How does a small protein hold on to a patch of exposed hydrocarbon bordered by charged and polar groups? That is the problem posed by this site on a bacterial N-acetylmuramoyl-L-alanine amidase, where a helix presents leucine, isoleucine and alanine among arginines and glutamines, beside a short strand.

Target sequence: MRQITHLVVHCTATPKNTTIASIRRYWKEALGWKSVGYHKIIEANGNIVQLAPDSTITNGVQGHNTTSLHVSYIGGKDEDDRSIQQRQAIAAVLLGWLQKYPKARICGH

Starting minibinder: NYNADEIADLLDRIKKEYIDDDKEDKKANIALINSFIKYFKKIRKEGDSDDELKQLKRILYVFLDDN

This is the structural model for those sequences.
């Protein structure tokens, strides 16, 4: 089991109506990634979608990917446009992770 | 403990905004709010670790959108 020291919150830097399929396509085709960018992604309506288990090393943050878990909301192109449902979903994800990894630190990207 | 006092205040705000308001997701919010309270009580029982209190406070600010 990986040692987790950081729980990282992101935005996708996209319009809120951007689909998960198009984000996966961007990772694979534009960036050449063989892995996902985040463990969990939060849709505009607050739906939490798991993209990878906690054991997966993702491409979310340079230099700390082996010791971090990543959640992102879809949005944030020009401003913090999180919906109420997205804020609550992010908080729920972070609490669940903090209970599992109580020494981890929460940070933003 | 300053962090513990601030968390208690944030939880009171959350209760007022989401329990006293009749919002559509009230049941889901109540369960999450109860989870915050339960985790806060755990930290208090274990000796008020400043690092754990700071992480809970960050979660509550995410919930409230009060960076």
């Amino acid at each position: 089991m990986r040692q987790i020291t950081h729980l990282v919150v992101h935005c996708t830097a996209t319009p809120k109506n951007t689909t998960i399929a198009s984000i996966r396509r961007y990772w694979k085709e534009a960036l050449g990634w063989k892995s996902v960018g985040y463990h969990k992604i939060i849709e505009a309506n607050g739906n939490i979608v798991q993209l990878a288990p906690d054991s997966t090393i993702t491409n979310g943050v340079q230099g700390h990917n082996t010791t971090s878990l990543h959640v992102s909301y879809i949005g944030g192109k020009d401003e913090d446009d999180r919906s109420i449902q997205q804020r609550q979903a992010i908080a729920a994800v972070l609490l669940g992770w903090l209970q599992k990894y109580p020494k981890a630190r929460i940070c933003g990207h | 403990n300053y962090n513990a006092d601030e968390i208690a205040d944030l939880l009171d705000r959350i209760k007022k905004e989401y329990i006293d308001d009749d919002k559509e997701d009230k049941k889901a919010n109540i369960a999450l709010i109860n989870s915050f309270i339960k985790y806060f009580k755990k930290i208090r029982k274990e000796g008020d670790s400043d690092d754990e209190l700071k992480q809970l406070k960050r979660i509550l600010y995410v919930f409230l959108d009060d960076n």

Every structure and binding outcome here is a prediction from a modeled interface, and none is measured.

The binder has 67 residues, so any higher number belongs to the target. Its second and third helices lie against the target helix, and the third also reaches the strand. A script chooses the substitutions, applying each trial to the running best.

## Trial 1: Asn67→Asp

The binder's last residue, Asn67, only grazes target Arg82. Checked in silico, Asn67→Asp looks like a wash. The aspartate stays just as peripheral and forms no salt bridge, so the starting design remains the running best.

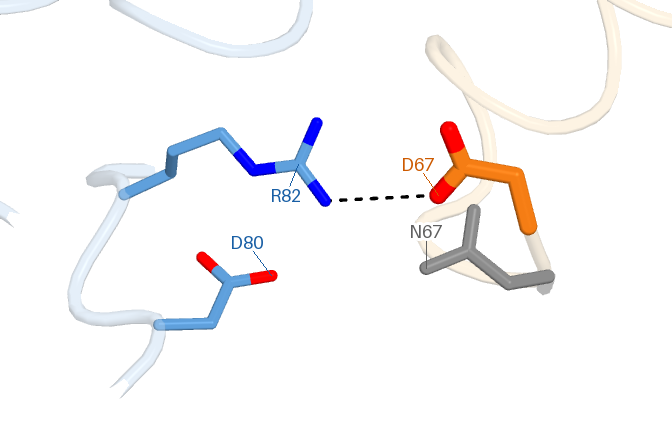
Asn67→Asp near target Asp80 and Arg82, with the old side chain gray, the new one orange and target residues blue. These views use one predicted model apiece and draw its polar contacts as dashes; the text follows the consensus of the predictions, so the two can differ.

## Trial 2: Phe63→His and Asp65→Lys

Binder Phe63 rests against target Gln88 and Ala91, while Asp65 forms salt bridges with Arg82 and Arg87. The prediction for this pair: strongly affinity-reducing. His63 keeps both neighbors and adds a backbone hydrogen bond to Arg87, but Lys65 makes little contact. A less hydrophobic ring or a positive charge near arginines could be responsible.

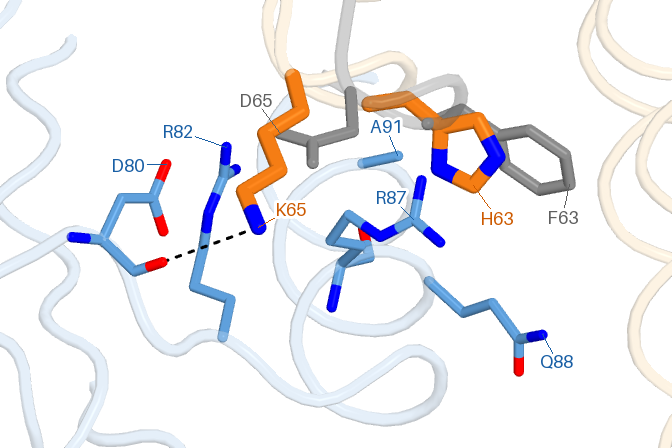
Phe63→His and Asp65→Lys with target Asp80, Arg82, Arg87, Gln88 and Ala91.

## Trial 3: Glu52→Leu

Glu52, in the binder's third helix, just reaches target Pro102. The Glu52→Leu mutant should bind about as well as the running best. Leucine settles against Leu98 and Pro102, a reasonable nonpolar match, but brings no clear gain and is not kept.

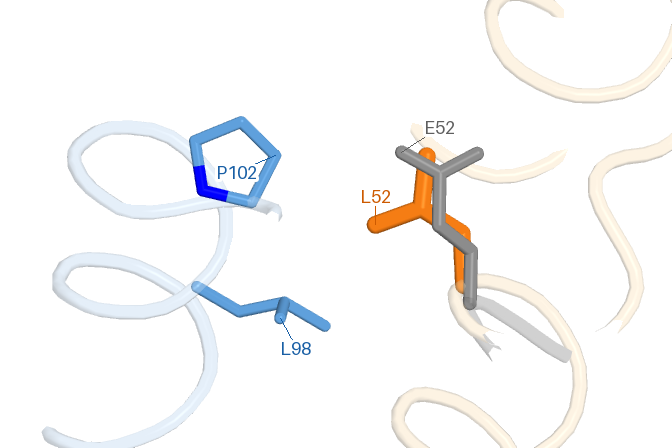
Glu52→Leu beside target Leu98 and Pro102.

## Trial 4: Val62→Gln

Farther along that helix, Val62 sits against target Ile90. The binder bearing Val62→Gln is predicted to engage the target far less tightly than the running best. Glutamine brushes target Val9, Arg82, Arg87, Ile90 and Leu94 without settling on any. Its polar amide is probably a poor replacement for compact hydrocarbon.

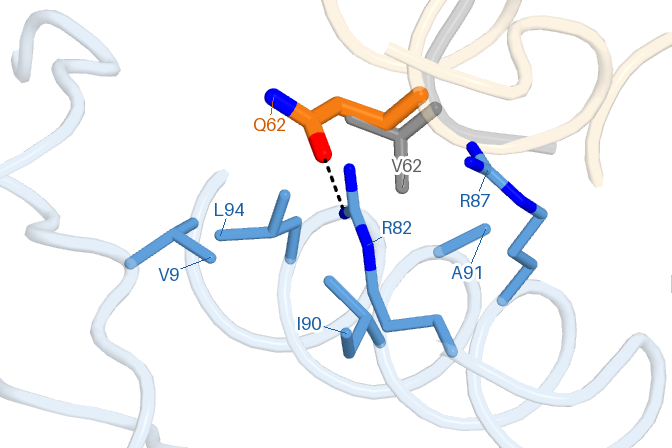
Val62→Gln among target Val9, Arg82, Arg87, Ile90 and Leu94.

## Trial 5: Leu56→Ile and Val62→Tyr

Binder Leu56 skims target Leu98, and Val62 leans on Ile90. In silico, this pair looks like a downgrade. Ile56 remains marginal, while Tyr62 trades Ile90 for Ile106 and makes backbone-mediated hydrogen bonds with Arg82 and Gly108. Contacts also appear elsewhere, though binder Asp65 stops packing against Arg87. Tyrosine may be too bulky here, but its effect is not isolated.

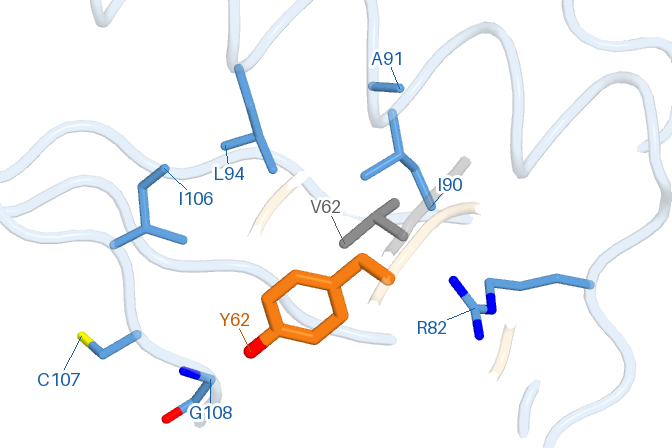
Val62→Tyr with target Arg82, Ile90, Ile106 and Gly108.

## Trial 6: Ile59→Tyr

Ile59, in the binder's third helix, nestles among target Ala91, Leu94, Leu95, Leu98 and Ile106. The computed verdict on Ile59→Tyr: strongly affinity-reducing. No reliable bound arrangement emerges. This hydrophobic hollow probably cannot accommodate a large ring tipped with a hydroxyl.

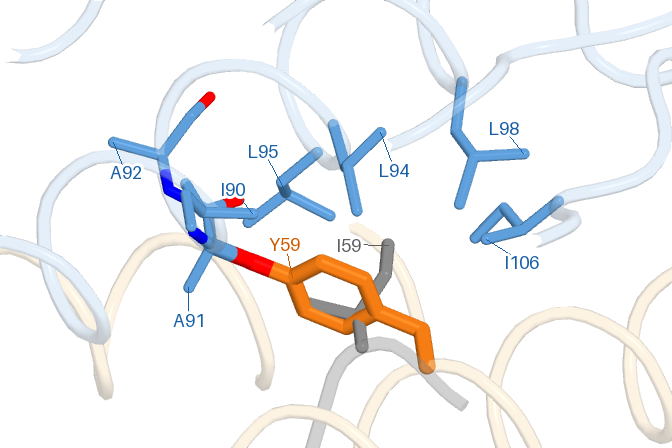
Ile59→Tyr amid target Ala91, Leu94, Leu95, Leu98 and Ile106.

## Trial 7: Asp65→Gly

In the binder's tail, Asp65 pairs with target Arg82 and Arg87 but also lies near the negatively charged Asp80. The Asp65→Gly mutant should bind more avidly, and it becomes the running best. Glycine gives up the salt bridges and hardly meets Arg87, so new contacts do not explain the gain. Relief from charge repulsion or a freer backbone might.

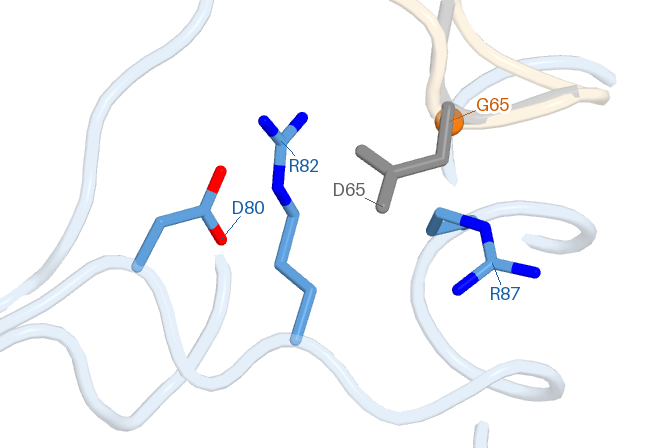
Asp65→Gly near target Asp80, Arg82 and Arg87.

## Trial 8: Arg58→Met and Ile59→Gln

Binder Arg58 hydrogen-bonds to the backbone of target Ile106, and Ile59 fills the adjacent hollow. With both substitutions, the binder is expected to engage far less tightly than the running best. Its placement becomes uncertain. Methionine's side chain cannot donate that hydrogen bond, and glutamine would bury an amide among nonpolar groups, so either could hurt.

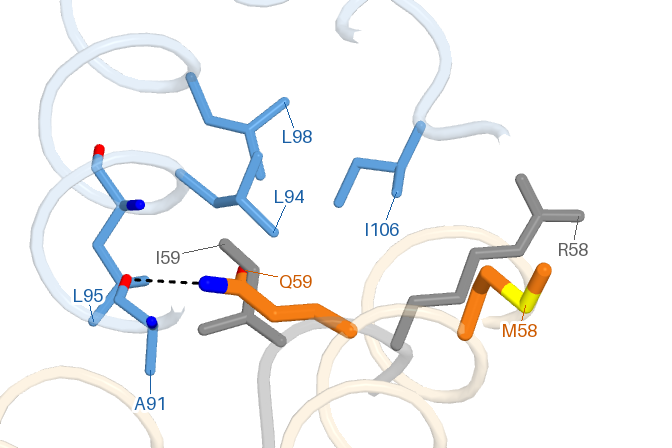
Arg58→Met and Ile59→Gln with target Ala91, Leu94, Leu95, Leu98 and Ile106.

## Trial 9: Phe63→Asp

Near the end of the binder's third helix, Phe63 covers target Gln88 and Ala91. Checked computationally, Phe63→Asp looks like a major downgrade. There is no dependable complex to inspect, but a short carboxylate would likely cover little of this surface and be costly to remove from water.

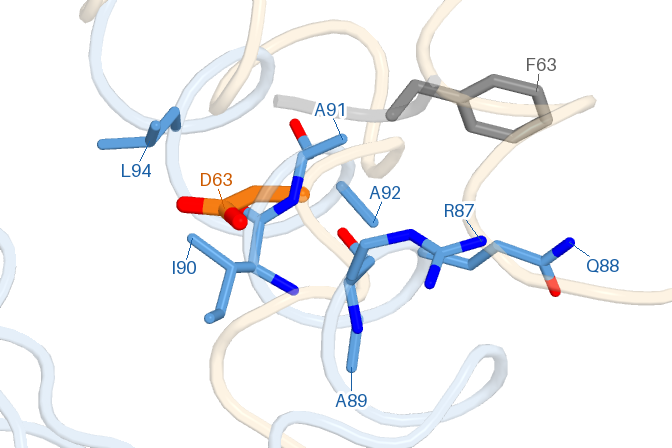
Phe63→Asp laid onto the earlier design's pose, near target Arg87, Gln88 and Ala91.

## Trial 10: Gln55→Val

Binder Gln55 lies against target Leu98 and Arg105 and hydrogen-bonds to the Ile106 backbone. The prediction for Gln55→Val: sharply affinity-reducing. Valine touches Leu98 and Ile106 but cannot make that bond, and binder Arg58 loses its own bond to Ile106 too. The strand's backbone apparently needs a polar partner.

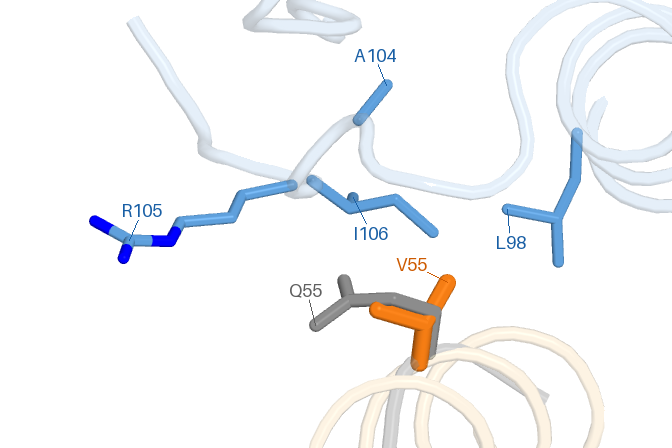
Gln55→Val beside target Leu98, Ala104, Arg105 and Ile106.

## Trial 11: Leu32→Asn

From the binder's second helix, Leu32 contacts target Gln88 and Ala92. The Leu32→Asn mutant should bind less avidly than the running best. Asparagine scarcely reaches either residue. New hydrogen bonds to Arg87, from binder Tyr18 and the Phe63 backbone, seem not to repay the lost packing.

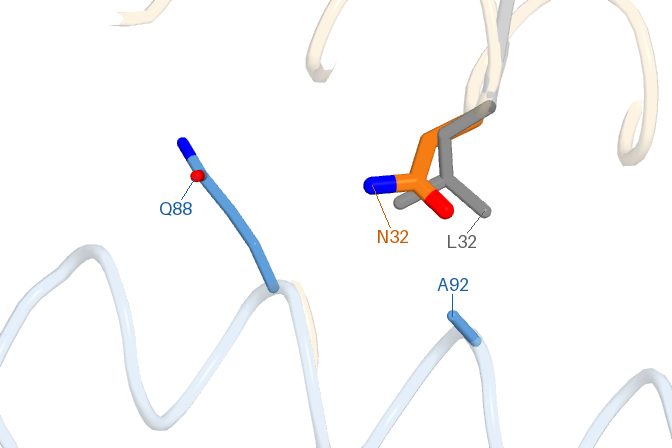
Leu32→Asn facing target Gln88 and Ala92.

## Trial 12: Leu64→Trp

Leu64 closes the binder's third helix, in glancing contact with target Arg87. The binder bearing Leu64→Trp is predicted to hold less tightly than the running best. Tryptophan makes the same faint contact, so the interface offers no clear explanation.

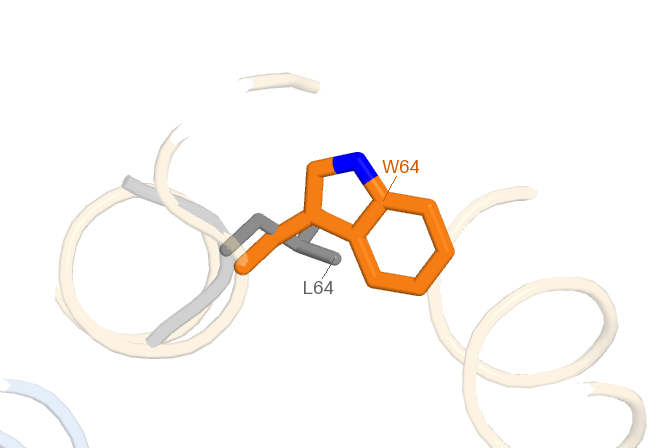
Leu64→Trp, with no target residue close enough to be drawn.

## Trial 13: Phe63→Val

This substitution replaces the binder ring that spans target Gln88 and Ala91. In silico, Phe63→Val looks like a severe downgrade. Valine only grazes Arg87, Gln88 and Ala91, and binder Val62 loses its contact with Ala91. Being hydrophobic seems insufficient here without phenylalanine's reach and broad face.

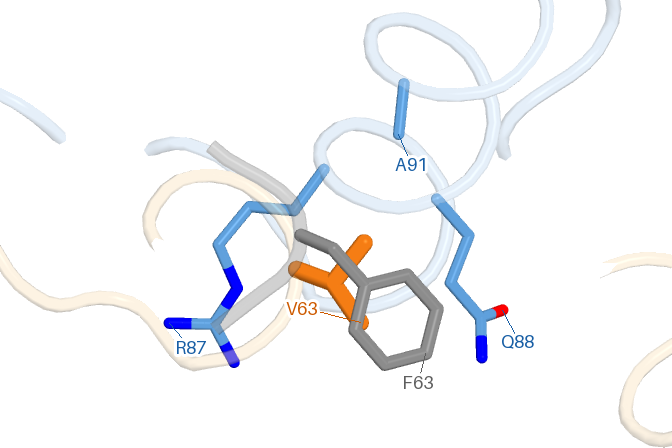
Phe63→Val with target Arg87, Gln88 and Ala91.

## Trial 14: Asp25→Gly and Glu52→Leu

Asp25, in a binder loop, has no lasting target contact, and Glu52 brushes target Pro102. The computed verdict on the pair: affinity-enhancing. Both join Gly65 in the running best.

Leu52 lies against Leu98 and Pro102. Elsewhere, binder Lys26 meets Ile84, while Asn29 and Leu64 gain backbone hydrogen bonds to Gln88 and Arg87, respectively. Glycine may let its loop settle closer. Glu52→Leu alone was neutral, but that was before Gly65 arrived, so neither substitution can take sole credit.

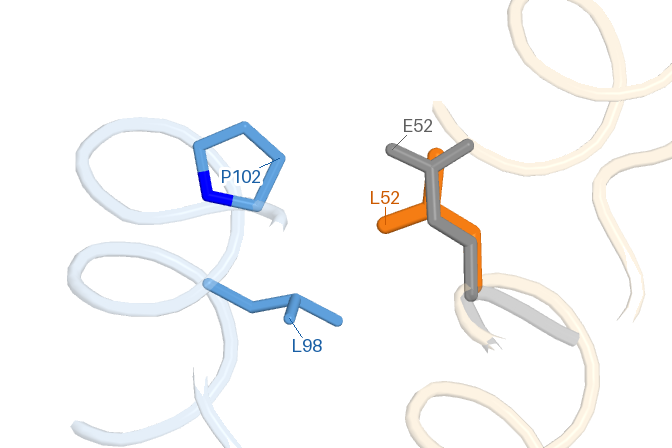
Glu52→Leu next to target Leu98 and Pro102.

## Trial 15: Tyr39→Val

Tyr39, in the binder's second helix, stretches over target Leu95, Leu98 and Gln99. The Tyr39→Val mutant should bind much as the running best does, and is not kept. Valine retains Leu95 and Gln99. Losing Leu98 may matter little because other binder residues cover it.

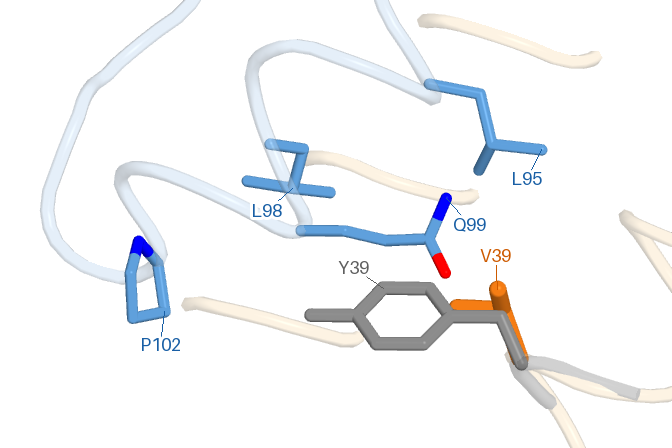
Tyr39→Val near target Leu95, Leu98, Gln99 and Pro102.

## Trial 16: Arg58→Lys and Val62→Ile

Binder Arg58 bonds to the target's Ile106 backbone, near the like-charged Arg105, while Val62 touches Ile90 and Ala91. The binder bearing both substitutions is predicted to engage about as tightly as the running best, which stays unchanged. Lysine keeps the Ile106 bond and isoleucine keeps Ile90, though binder Leu64 loses its backbone bond to Arg87. Preserving each side chain's character appears sufficient.

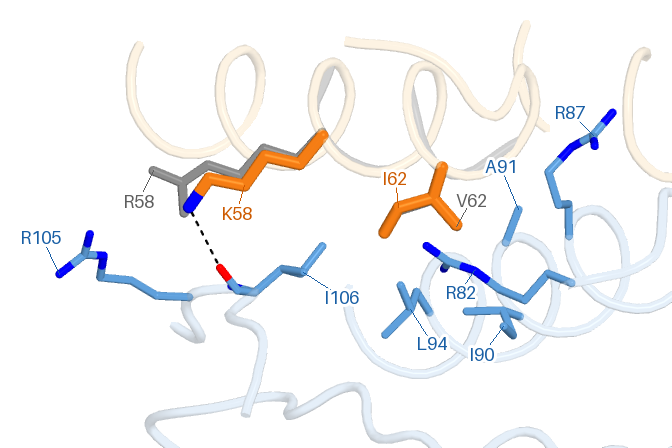
Arg58→Lys and Val62→Ile with target Ile90, Ala91, Arg105 and Ile106.

## Trial 17: Lys27→Leu and Gly65→Ser

Binder loop residue Lys27 makes a backbone hydrogen bond to target Gln88, and Gly65 skims Arg87. Checked in silico, the pair looks like a downgrade. Ser65 packs and hydrogen-bonds with Arg87, but Leu64's bond to that arginine disappears and Leu27 has no stable contact. The lost backbone bonds may outweigh what serine adds.

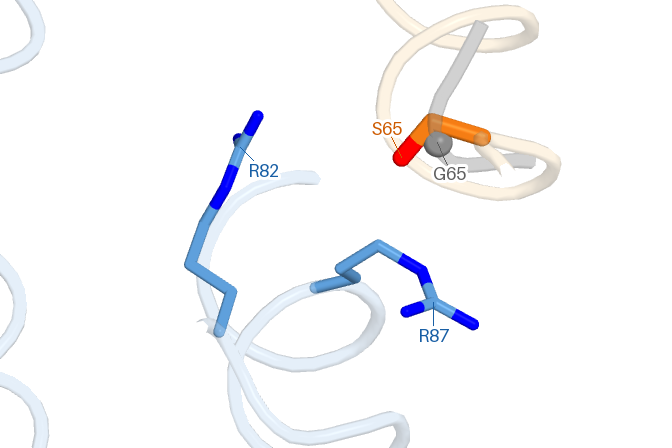
Gly65→Ser beside target Arg82 and Arg87.

## Trial 18: Lys26→Tyr and Leu52→Ile

At opposite ends of the interface, binder Lys26 rests on target Ile84, and Leu52 on Leu98 and Pro102. The prediction for these substitutions: strongly affinity-reducing. No trustworthy binding geometry results, leaving the cause open. A bulky ring could disturb the loop, or β-branched isoleucine could sit poorly in the helix.

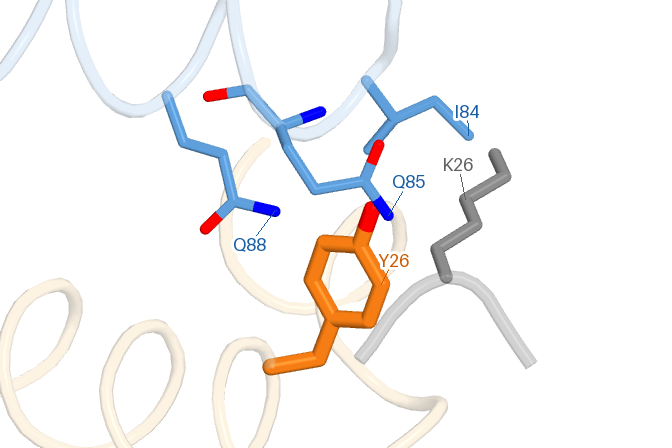
Lys26→Tyr laid onto the earlier design's pose, near target Ile84, Gln85 and Gln88.

## Trial 19: Phe36→Trp and Phe63→Ile

Phe36, in the binder's second helix, presses on target Leu95, and Phe63 covers Gln88 and Ala91. This double mutant should bind far less avidly than the running best. Trp36 extends to Gly96 and Gln99, while Ile63 keeps only Ala91. The binder shifts, making some new contacts but losing those of Lys26 with Ile84 and of Asn29 and Leu32 with Gln88. Adding bulk in one place while removing it in another may upset the fit.

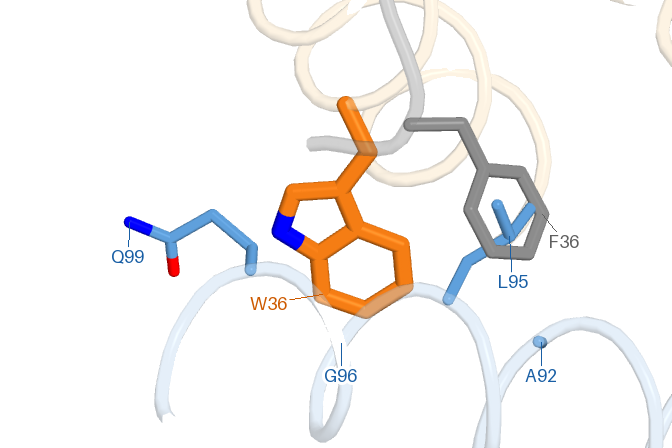
Phe36→Trp with the old binder laid onto the new pose, near target Ala92, Leu95, Gly96 and Gln99.

## What this target wants

The best design overall comes from trial 14. It carries Asp25→Gly, Glu52→Leu and Asp65→Gly, and is predicted to bind better than the start, with a confidently modeled interface.

Final sequence: NYNADEIADLLDRIKKEYIDDDKEGKKANIALINSFIKYFKKIRKEGDSDDLLKQLKRILYVFLGDN

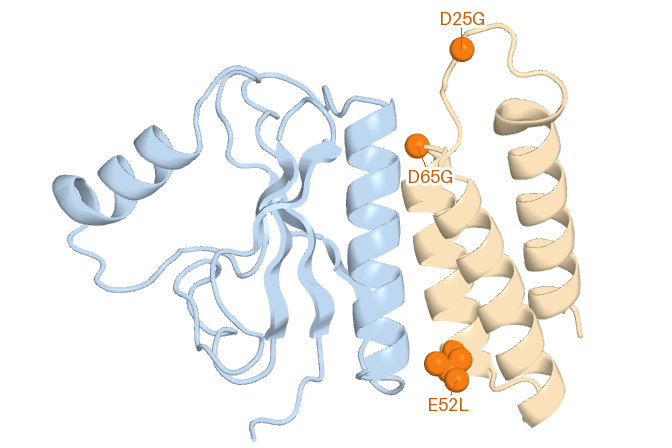
The final complex, with the target pale blue, the binder pale orange and side chains that differ from the start as orange spheres.

The predictions favor a closely fitted hydrophobic center on the binder: Ile59 in the hollow between the target's helix and strand, a compact aliphatic residue at 62 against Ile90, and Phe63 over Gln88 and Ala91, supported by Leu32 on Ala92. Beside it, they favor hydrogen-bonding partners for the target's Ile106 backbone, namely glutamine at 55 and arginine or lysine at 58.

At the binder's edges, they favor glycine at 65 and the combination of Gly25 with Leu52, while position 39 tolerates the smaller valine. They argue against polar or oversized side chains in the center, shrinking Phe63, and tryptophan at 64. Extra contacts at the rim do not by themselves promise better predicted binding.